Sequential substitutions in a nanobody modelled against the lysine N-acyltransferase MbtK

The target was MbtK, an actinomycete lysine N-acyltransferase that takes part in building the iron-scavenging siderophore mycobactin. The sequence used, which may be one domain of the protein, was: MALTFRPLTRDDFPLLTTWLEEPRVKRWWNHETNPEAVERDFGPGTRGEEPGEDLVVLLGDRPIGLLQRSVIRDYPEEYARFSAHVDVPPGAVELDYLIGDPDLRGRGLGTRLITVNAANVASWRAVEKAGLTFLTEGDMPPDNPIDDPLHRIHRIDRPAHNSPG

The binder was a nanobody of 120 residues, numbered here sequentially along the chain, as is the target. The starting design was: QVQLQESGGGSVQAGGSLRLSCVASGSVSSINFMDWYRQAPGKQRELVAGITSEGGTYYGDFVKGRFTISRDNAKNTVYLQMDSLKPEDTAVYYCAAVTPSTLIRYRSYWGHGTQVTVSS

Computed backbone of the complex, before any changes:
């Protein structure tokens, strides 16, 4: 059964809210989950008002999570945080996911960079098992303010395959 | 909404010290992080330091222990103590209040900046 991806829509917001309220997701992301906050935060992406992409992850026909990806240079603050630690190639992409499944893999060509909180050992070990190469560590703003600011920065070497899934 | 007011910038000679302040007002309870950024002419804006609402701190690699960020919650104020200043530290320093938006994205509110000039 292969993973597929489609754009997030407003019809997905009740399901998205359920995912954001999962204890593992809330521990690392700590998003506000009332309907007004979800519309405020995710609504602009559904209207094409964000340069990055919000993608629903499907296993067969079943939505199982959310993947965000962004060209790092399209977001000046993200570019500043990465540039403190590594050279960021043009077109380099940042991505992460909500459901915590470490088997999610990036797709496409070129260099991809992923940041992971160093304290989330399960997450960065899964990133390494998926074929991403550790580059360095650096302090970056954590999504949950109680977390240590140290992050591990990884790059995607040539993927094992170029198809979805 | 969040408003930010920086102060404490100025001119010093190399090896000197400055202390920047950033006072937050408005919807301050929504702030997850407060950061300092700097931008020199012709350069890209870069992260200097940041502090979480719980007191965790982080620094850009170029800081190398020379700067210290701290906070006073009663005054909604964040400080950047800058020691051992070099001419390369010359820039406009901006305070930012950072709130979560989505997974890898943030919403930032910015101050107007304060000039730091370090002479040889």
């Amino acid at each position: 059964m292969a993973l597929t991806f489609r754009p997030l829509t407003r019809d997905d917001f009740p399901l998205l809210t359920t995912w954001l309220e999962e204890p593992r997701v809330k521990r690392w992301w700590n998003h506000e989950t009332n309907p007004e906050a979800v519309e405020r935060d995710f609504g602009p992406g559904t209207r094409g008002e964000e340069p990055g992409e919000d993608l629903v992850v499907l296993l067969g026909d079943r939505p199982i999570g959310l993947l965000q990806r962004s060209v790092i240079r399209d977001y000046p603050e993200e570019y500043a945080r990465f540039s403190a630690h590594v050279d960021v190639p043009p077109g380099a992409v940042e991505l992460d996911y909500l459901i915590g499944d470490p088997d999610l893999r990036g797709r496409g060509l070129g260099t991809r960079l992923i940041t992971v909180n160093a304290a989330n050992v399960a997450s960065w070990r899964a990133v390494e098992k998926a074929g991403l190469t550790f580059l360095t560590e650096g302090d970056m703003p954590p999504d949950n303010p109680i977390d240590d600011p140290l992050h591990r920065i990884h790059r995607i070497d040539r993927p094992a395959h170029n198809s979805p899934g | 909404q969040v408003q930010l007011q920086e102060s404490g910038g100025g001119s010093v000679q190399a090896g000197g010290s400055l202390r920047l302040s950033c006072v937050a007002s408005g919807s301050v309870s929504s702030i997850n992080f407060m950061d300092w950024y700097r931008q020199a002419p012709g350069k890209q804006r870069e992260l200097v330091a940041g502090i979480t609402s719980e007191g965790g701190t982080y620094y850009g690699d170029f800081v190398k222990g020379r700067f210290t960020i701290s906070r006073d919650n009663a005054k909604n104020t964040v400080y950047l103590q800058m020691d051992s200043l070099k001419p390369e530290d010359t820039a406009v320093y901006y305070c930012a209040a950072v709130t979560p938006s989505t997974l890898i994205r943030y919403r930032s509110y910015w101050g107007h900046g304060t000039q730091v000039t370090v002479s040889s």

All structures here are computed, not measured, and each verdict on binding is likewise a calculation, resting on how a structure prediction model rated the interface. In the starting model, CDR3 made most of the contacts. Binder Leu103 lay in a largely hydrophobic patch formed by target Trp29, Leu66, Gln68, Tyr97 and Leu98. Beside it, Ile104 ran along target strand residues Gln68, Arg69, Glu94, Leu95 and Asp96, and the backbones of both residues hydrogen-bonded to Gln68. Binder Arg105 formed a salt bridge with target Asp54 and several hydrogen bonds nearby. CDR1 and CDR2 rested on a separate stretch around target Pro141 and Pro142.

The first round combined three substitutions: Tyr58 to Phe and Tyr59 to Ile in CDR2, and Ile104 to Leu in CDR3. Tyr58 had lain against target Asp139, Met140 and Pro141, Tyr59 had no steady contact, and Ile104 held the strand contacts described above. Computed binding went down, and the working design stayed as it was. The model gave no placement of the new side chains that could be trusted, so the contacts do not show which change was responsible.

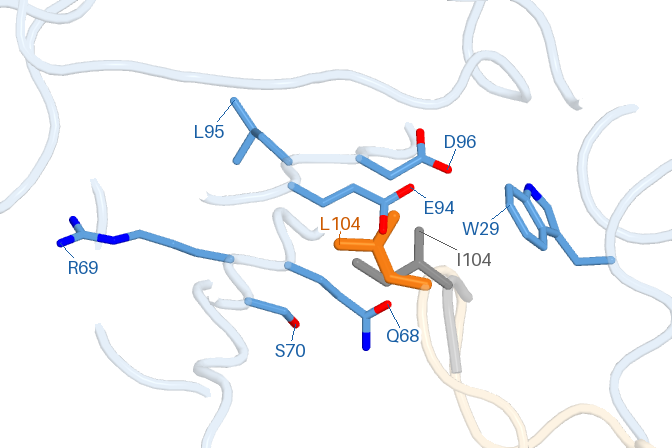
Binder Ile104 to Leu, with the old side chain in gray, the new one in orange and target residues, including Gln68, Glu94 and Leu95, in blue. Here and below, any dashes link polar atoms that lie close in one sampled model; the text goes by what most predictions agree on, which may be fewer bonds.

The next round changed Arg105 to Thr, alone. This CDR3 arginine had paired with target Asp54, hydrogen-bonded to Ser70, Tyr75 and the backbones of Glu53 and Arg69, and lain against Gly52 and Tyr75. The variant was expected to be a much weaker binder and was set aside. Its binding mode was not predicted reliably, but threonine is short and uncharged, so the loss of the positive charge facing Asp54 probably contributed.

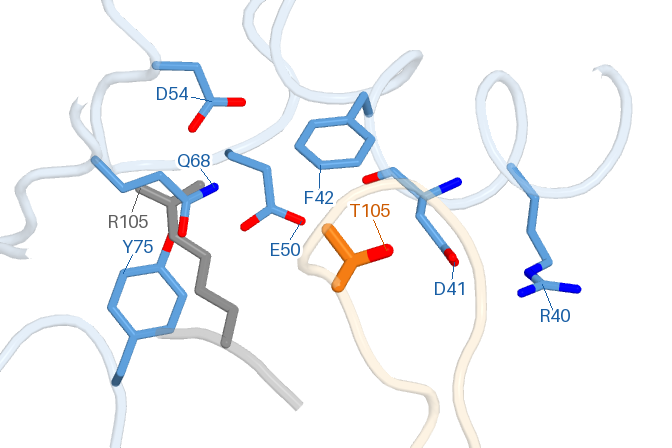
Binder Arg105 to Thr, the variant laid onto the earlier design's pose, with target residues including Asp54, Gln68 and Tyr75.

Three substitutions followed together: Phe33 to Leu in CDR1, Ser53 to Leu in CDR2 and Arg107 to Tyr in CDR3. Phe33 had rested on target Pro141 and Pro142, and Ser53 had only grazed Pro145. Arg107 had formed a salt bridge with target Asp41 while sitting close to the like-charged Arg40. The modelled interface deteriorated, and the working design was kept. With no dependable pose for the variant, the effects of the three changes could not be separated.

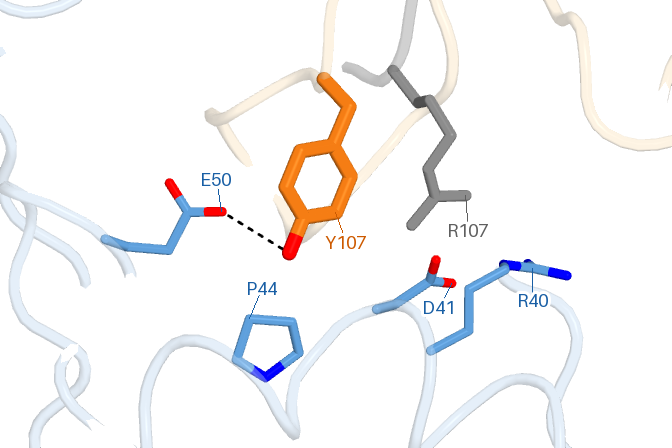
Binder Arg107 to Tyr, with target residues Arg40, Asp41, Pro44 and Glu50.

Another triple change took Tyr58 to Leu in CDR2, and Ser101 to Thr and Leu103 to Phe in CDR3. Tyr58 touched target Asp139, Met140 and Pro141, Ser101 made slight contact with His31 and Asp41, and Leu103 filled the patch around Trp29 and Leu98. Together the substitutions were expected to hurt binding badly, and none was carried forward. The new contacts could not be read with confidence. The larger ring of phenylalanine may have suited the space around Leu103 poorly, though the other two changes could also have mattered.

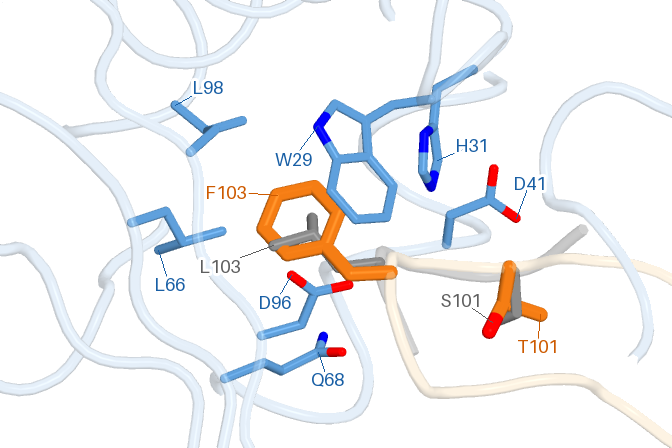
Binder Leu103 to Phe and Ser101 to Thr, with target residues including Trp29, His31, Leu66 and Leu98.

Ile104 to Leu was then paired with Arg107 to Tyr, both in CDR3. The isoleucine still lay along the strand residues from Gln68 to Asp96, and the arginine still bridged to target Asp41 beside Arg40. Computed binding fell steeply, leaving the working design in place. The model did not settle on a credible arrangement, and the pair gives no way to divide the loss between the two positions.

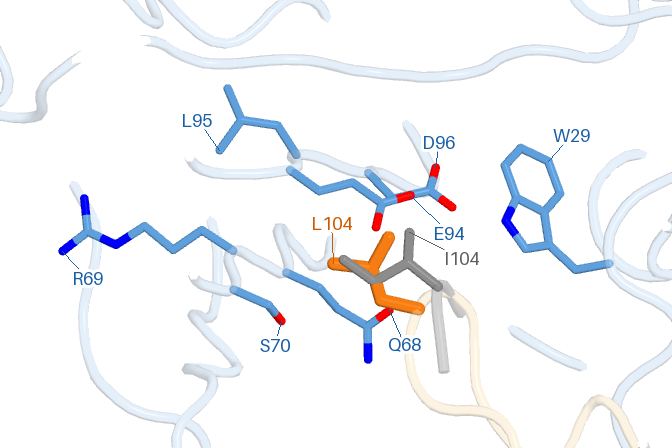
Binder Ile104 to Leu, with target residues including Trp29, Gln68, Glu94 and Leu95.

Tyr58 to Pro was tried by itself. The CDR2 tyrosine had been in contact with target Asp139, Met140 and Pro141. The substitution was expected to hurt, and the tyrosine was retained. Although the variant's own contacts were uncertain, proline has no aromatic ring, and losing that broad surface is a likely reason.

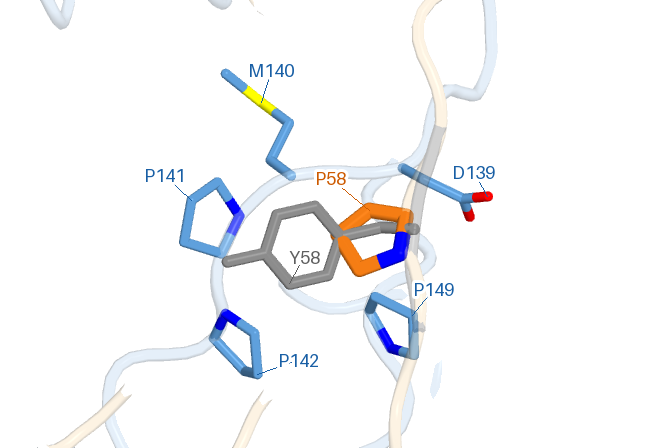
Binder Tyr58 to Pro, the variant laid onto the earlier design's pose, with target residues including Asp139, Met140 and Pro141.

In CDR3, Ser101 to His was combined with Leu103 to Ile. The serine had made only light contact with target His31 and Asp41, while the leucine occupied the hydrophobic patch and its backbone bonded to Gln68. The double variant was predicted to be a weaker binder, so the working design did not change. No trustworthy pose was available. Isoleucine is as hydrophobic as leucine but differently branched, so shape may have mattered, if position 103 was the cause.

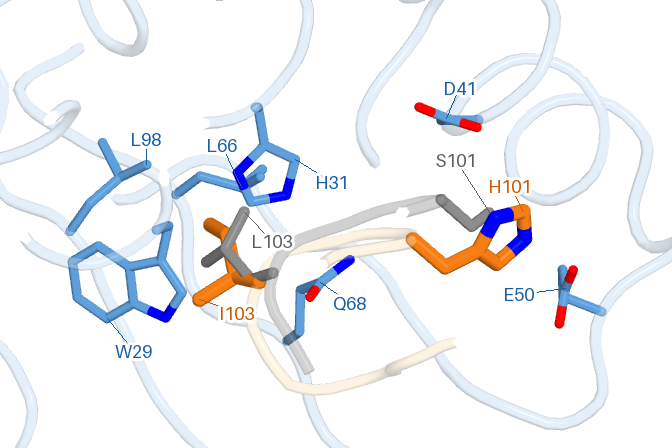
Binder Leu103 to Ile and Ser101 to His, with target residues including Trp29, His31, Asp41 and Leu66.

Thr102 to Asp and Arg105 to Lys came next, again in CDR3. Thr102 had lain against target Asp41 and Phe42, with its side chain hydrogen-bonded to Gln68 and its backbone to His31. Arg105 had its salt bridge to Asp54 and the surrounding hydrogen bonds. The modelled interface deteriorated severely, and both original residues stayed. The variant's placement was unclear. One plausible factor is the new negative charge at position 102, close to target Asp41, but the lysine may also have contributed.

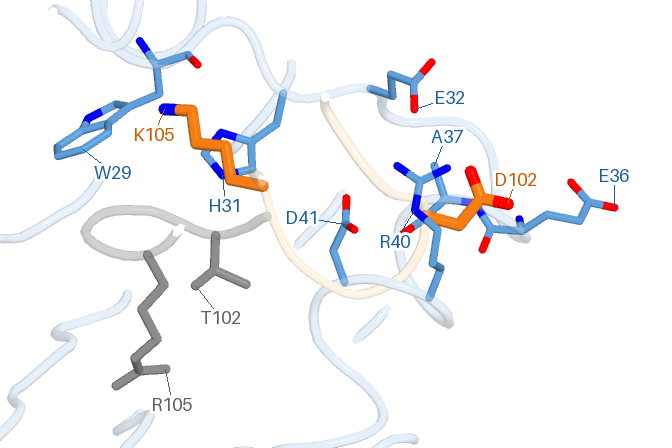
Binder Arg105 to Lys and Thr102 to Asp, the variant laid onto the earlier design's pose, with target residues including Trp29, His31, Arg40 and Asp41.

Leu103 to His was a single substitution at the center of the hydrophobic patch, where the leucine touched target Trp29, Leu66, Gln68, Tyr97 and Leu98. Computed binding went down, and leucine was kept. The histidine could not be placed with confidence, but a more polar side chain probably suits these largely hydrophobic surroundings less well.

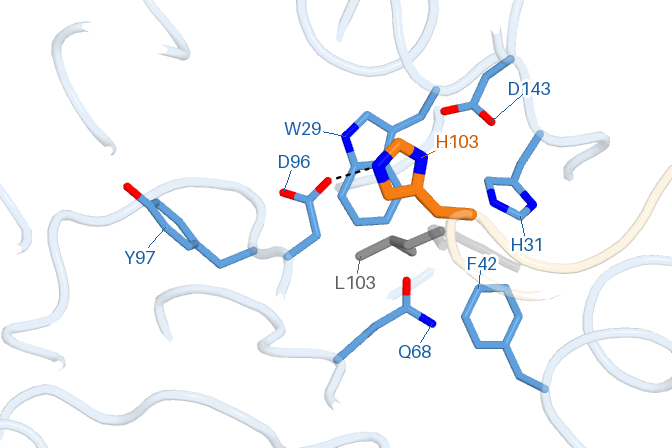
Binder Leu103 to His, with target residues including Trp29, Phe42, Gln68 and Tyr97.

The following round joined Phe33 to Tyr in CDR1 with Ser101 to Arg and Arg107 to Tyr in CDR3. Phe33 rested on target Pro141 and Pro142, Ser101 made little contact, and Arg107 combined its bridge to Asp41 with an unfavorable closeness to Arg40. The modelled interface improved, and all three substitutions entered the working design. Arg101 now formed a salt bridge with target Glu50 and hydrogen-bonded to the backbone of Asp41. Tyr107 hydrogen-bonded to Asp41 and to the backbone of Arg40, while Tyr33 kept contact with Pro141. The new charge pairing at Glu50 is a likely contributor, although the three changes were not tested separately.

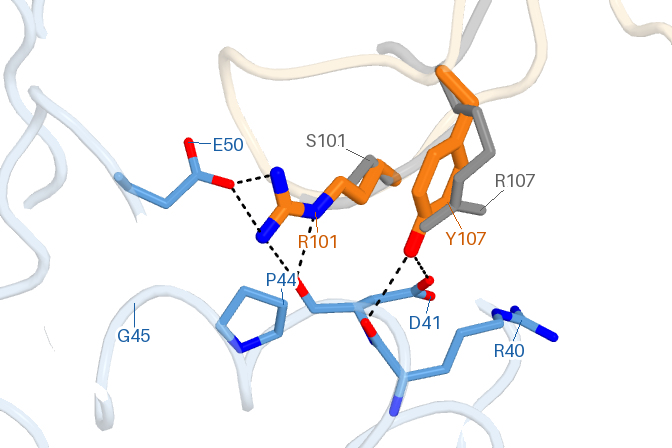
Binder Ser101 to Arg and Arg107 to Tyr, with target residues including Arg40, Asp41 and Glu50.

Val98 to Ile, at the start of CDR3, was then tested alone. The valine had no steady contact with the target. Computed binding was essentially unchanged, and the substitution was not adopted. Isoleucine only skimmed target Arg81, which fits the small size of the effect.

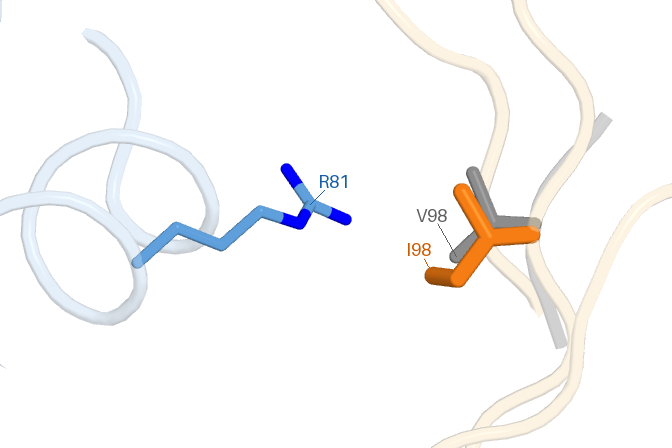
Binder Val98 to Ile, with target residue Arg81.

Arg101 to Leu and Tyr107 to Leu were made together. Arg101 held the salt bridge to target Glu50 and the hydrogen bond to the backbone of Asp41, and Tyr107 was bonded to Asp41 and the backbone of Arg40. The double variant was expected to be a far weaker binder, and the working design kept both residues. Its pose was not reliable, but leucine can supply neither the charge nor the side-chain hydrogen bonds, which probably explains much of the fall.

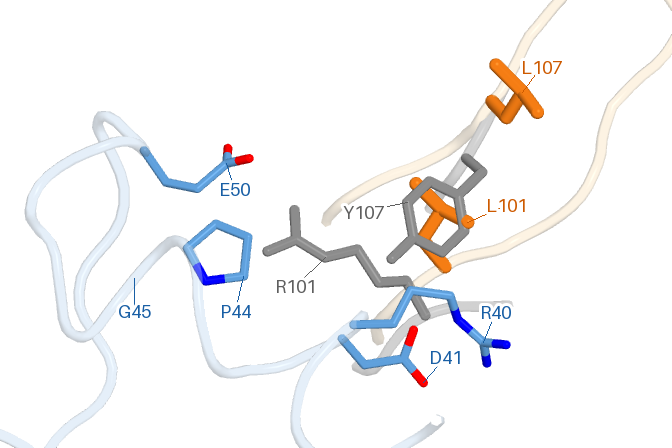
Binder Arg101 to Leu and Tyr107 to Leu, with target residues including Arg40, Asp41 and Glu50.

Val28 to Ile and Asn32 to Lys in CDR1 were combined with Val98 to Ile in CDR3. Val28 and Val98 had no steady contact, while Asn32 hydrogen-bonded to the backbone of target Asp143. The combination was predicted to bind less well and was not carried forward. Lys32 lay against Pro145 instead, Ile28 remained without contact, and Ile98 came only marginally near Glu77. Losing the bond at Asp143 may have contributed, but contacts in CDR3 also shifted.

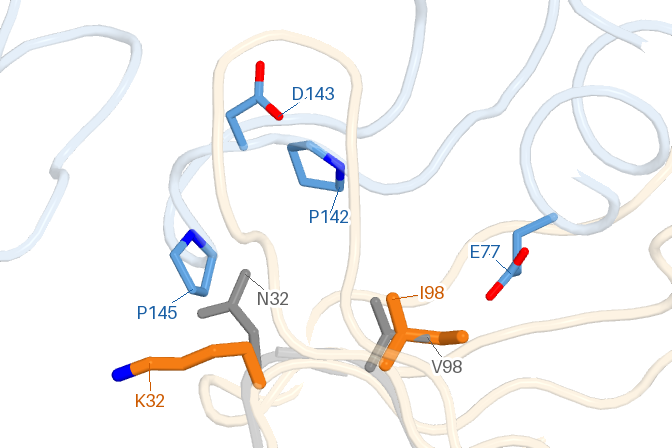
Binder Asn32 to Lys and Val98 to Ile, with target residues Glu77, Pro142, Asp143 and Pro145.

Thr52 to Gln in CDR2 was paired with Val98 to Ile. Thr52 lay against target Pro142 and Pro145 and hydrogen-bonded to the backbone of Pro145; Val98 still had no steady contact. The pair was expected to help, and both substitutions joined the working design. The whole binder shifted on the target. Gln52 made no steady contact, while Ile98 and Tyr58 now rested on Arg81 and Leu47 on Ala80. The gain seems to go with the new pose rather than with any direct contact from Gln52.

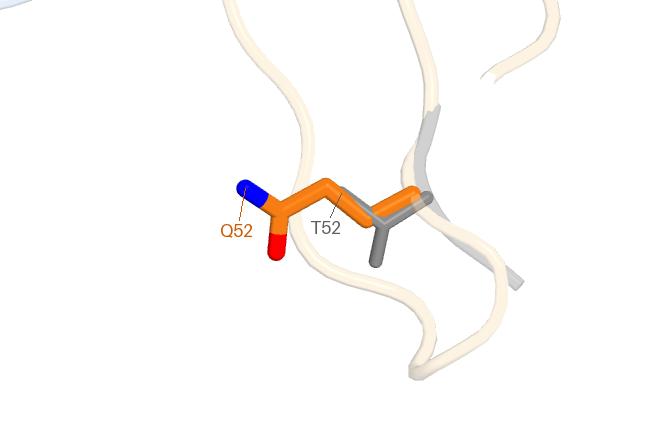
Binder Thr52 to Gln, the old binder laid onto the new pose, with no target residue close enough to be drawn.

Tyr107 to Trp was a single change in CDR3, where the tyrosine hydrogen-bonded to target Asp41. Computed binding dropped, and the tyrosine stayed. Tryptophan kept the bond to Asp41 and added contact with Arg40, but the pose moved again and Pro100 lost its contact with His161. Those contacts do not settle the cause; the larger side chain may simply fit less well.

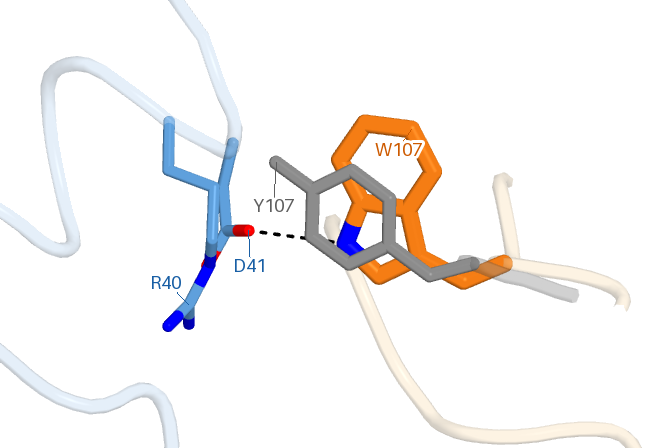
Binder Tyr107 to Trp, with target residues Arg40 and Asp41.

Arg105 to Leu returned to the CDR3 arginine, which now bridged to both Glu50 and Asp54 of the target and kept its network of hydrogen bonds. The modelled interface suffered a large loss, and arginine was retained. No firm pose emerged for the variant. Leucine has length but no charge, so an uncharged side chain facing two acidic residues is the probable problem.

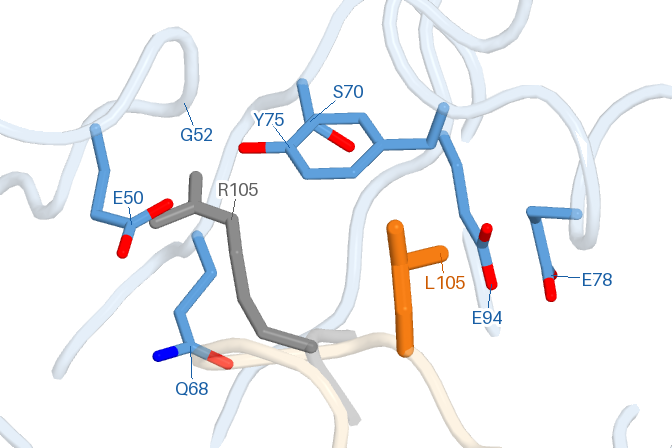
Binder Arg105 to Leu, with target residues including Glu50, Gly52, Gln68 and Tyr75.

Asn32 to Gln in CDR1 was made alone. In the shifted pose, Asn32 had only faint contact with target Ala160, His161 and Asn162. Computed binding went up, and the substitution was adopted. Gln32 had no steady contact, and Pro100 no longer touched His161, so the contacts do not explain the gain.

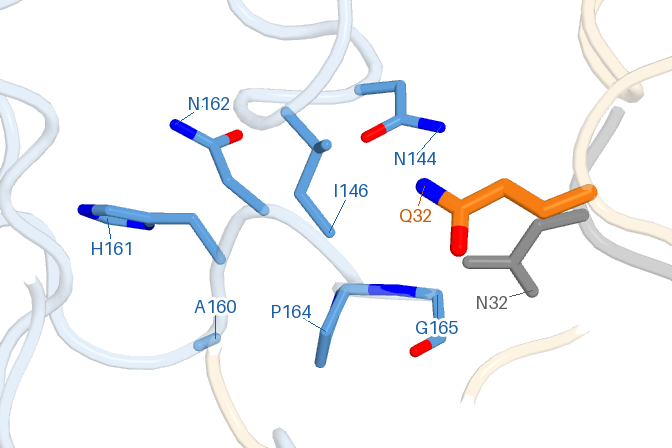
Binder Asn32 to Gln, with target residues including Ile146, Ala160, His161 and Asn162.

This last variant was the best design overall, with a large predicted improvement over the start and a confidently modelled interface. It carried Gln32, Tyr33, Gln52, Ile98, Arg101 and Tyr107: QVQLQESGGGSVQAGGSLRLSCVASGSVSSIQYMDWYRQAPGKQRELVAGIQSEGGTYYGDFVKGRFTISRDNAKNTVYLQMDSLKPEDTAVYYCAAITPRTLIRYYSYWGHGTQVTVSS

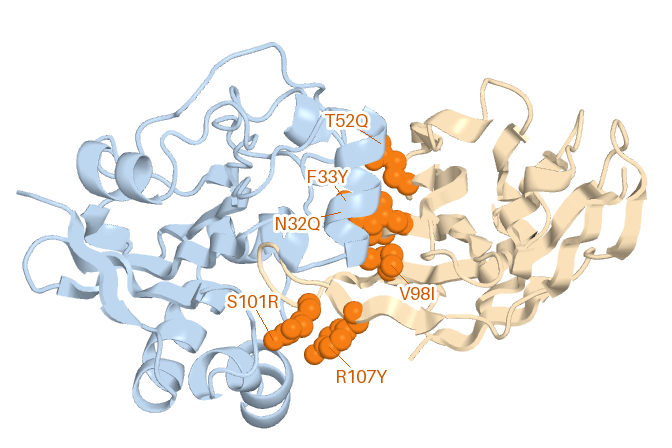
The whole final complex, with the target in pale blue, the binder in pale orange and the side chains that differ from the start as orange spheres.

Taken together, the predictions favor a CDR3 that joins a hydrophobic anchor to well-placed charge. Position 103 calls for leucine against target Trp29, Leu66, Tyr97 and Leu98: histidine alone was worse, as were combinations containing phenylalanine or isoleucine. Position 105 calls for arginine facing Glu50 and Asp54, since threonine and leucine each cost a great deal, and lysine did not rescue a combination that also changed Thr102. Arginine at 101 is favored beside Glu50 and Asp41, and tyrosine at 107 beside Asp41, though both arrived in a combination and Tyr107 had also appeared in two weaker ones. Replacing both with leucine was very costly, and tryptophan at 107 was worse. Ile104 and Thr102 are best kept, with less certainty because they were changed only alongside other residues. In CDR2, Tyr58 is worth retaining for its aromatic surface, which rests on Arg81, Ala84 and His85 in the final model. Glutamine at 32 and 52 was favored without direct contacts to explain it, and isoleucine at 98 was neutral alone. Above all, the predictions advise against removing positive charge opposite the target's acidic residues or placing polar side chains in its hydrophobic patch.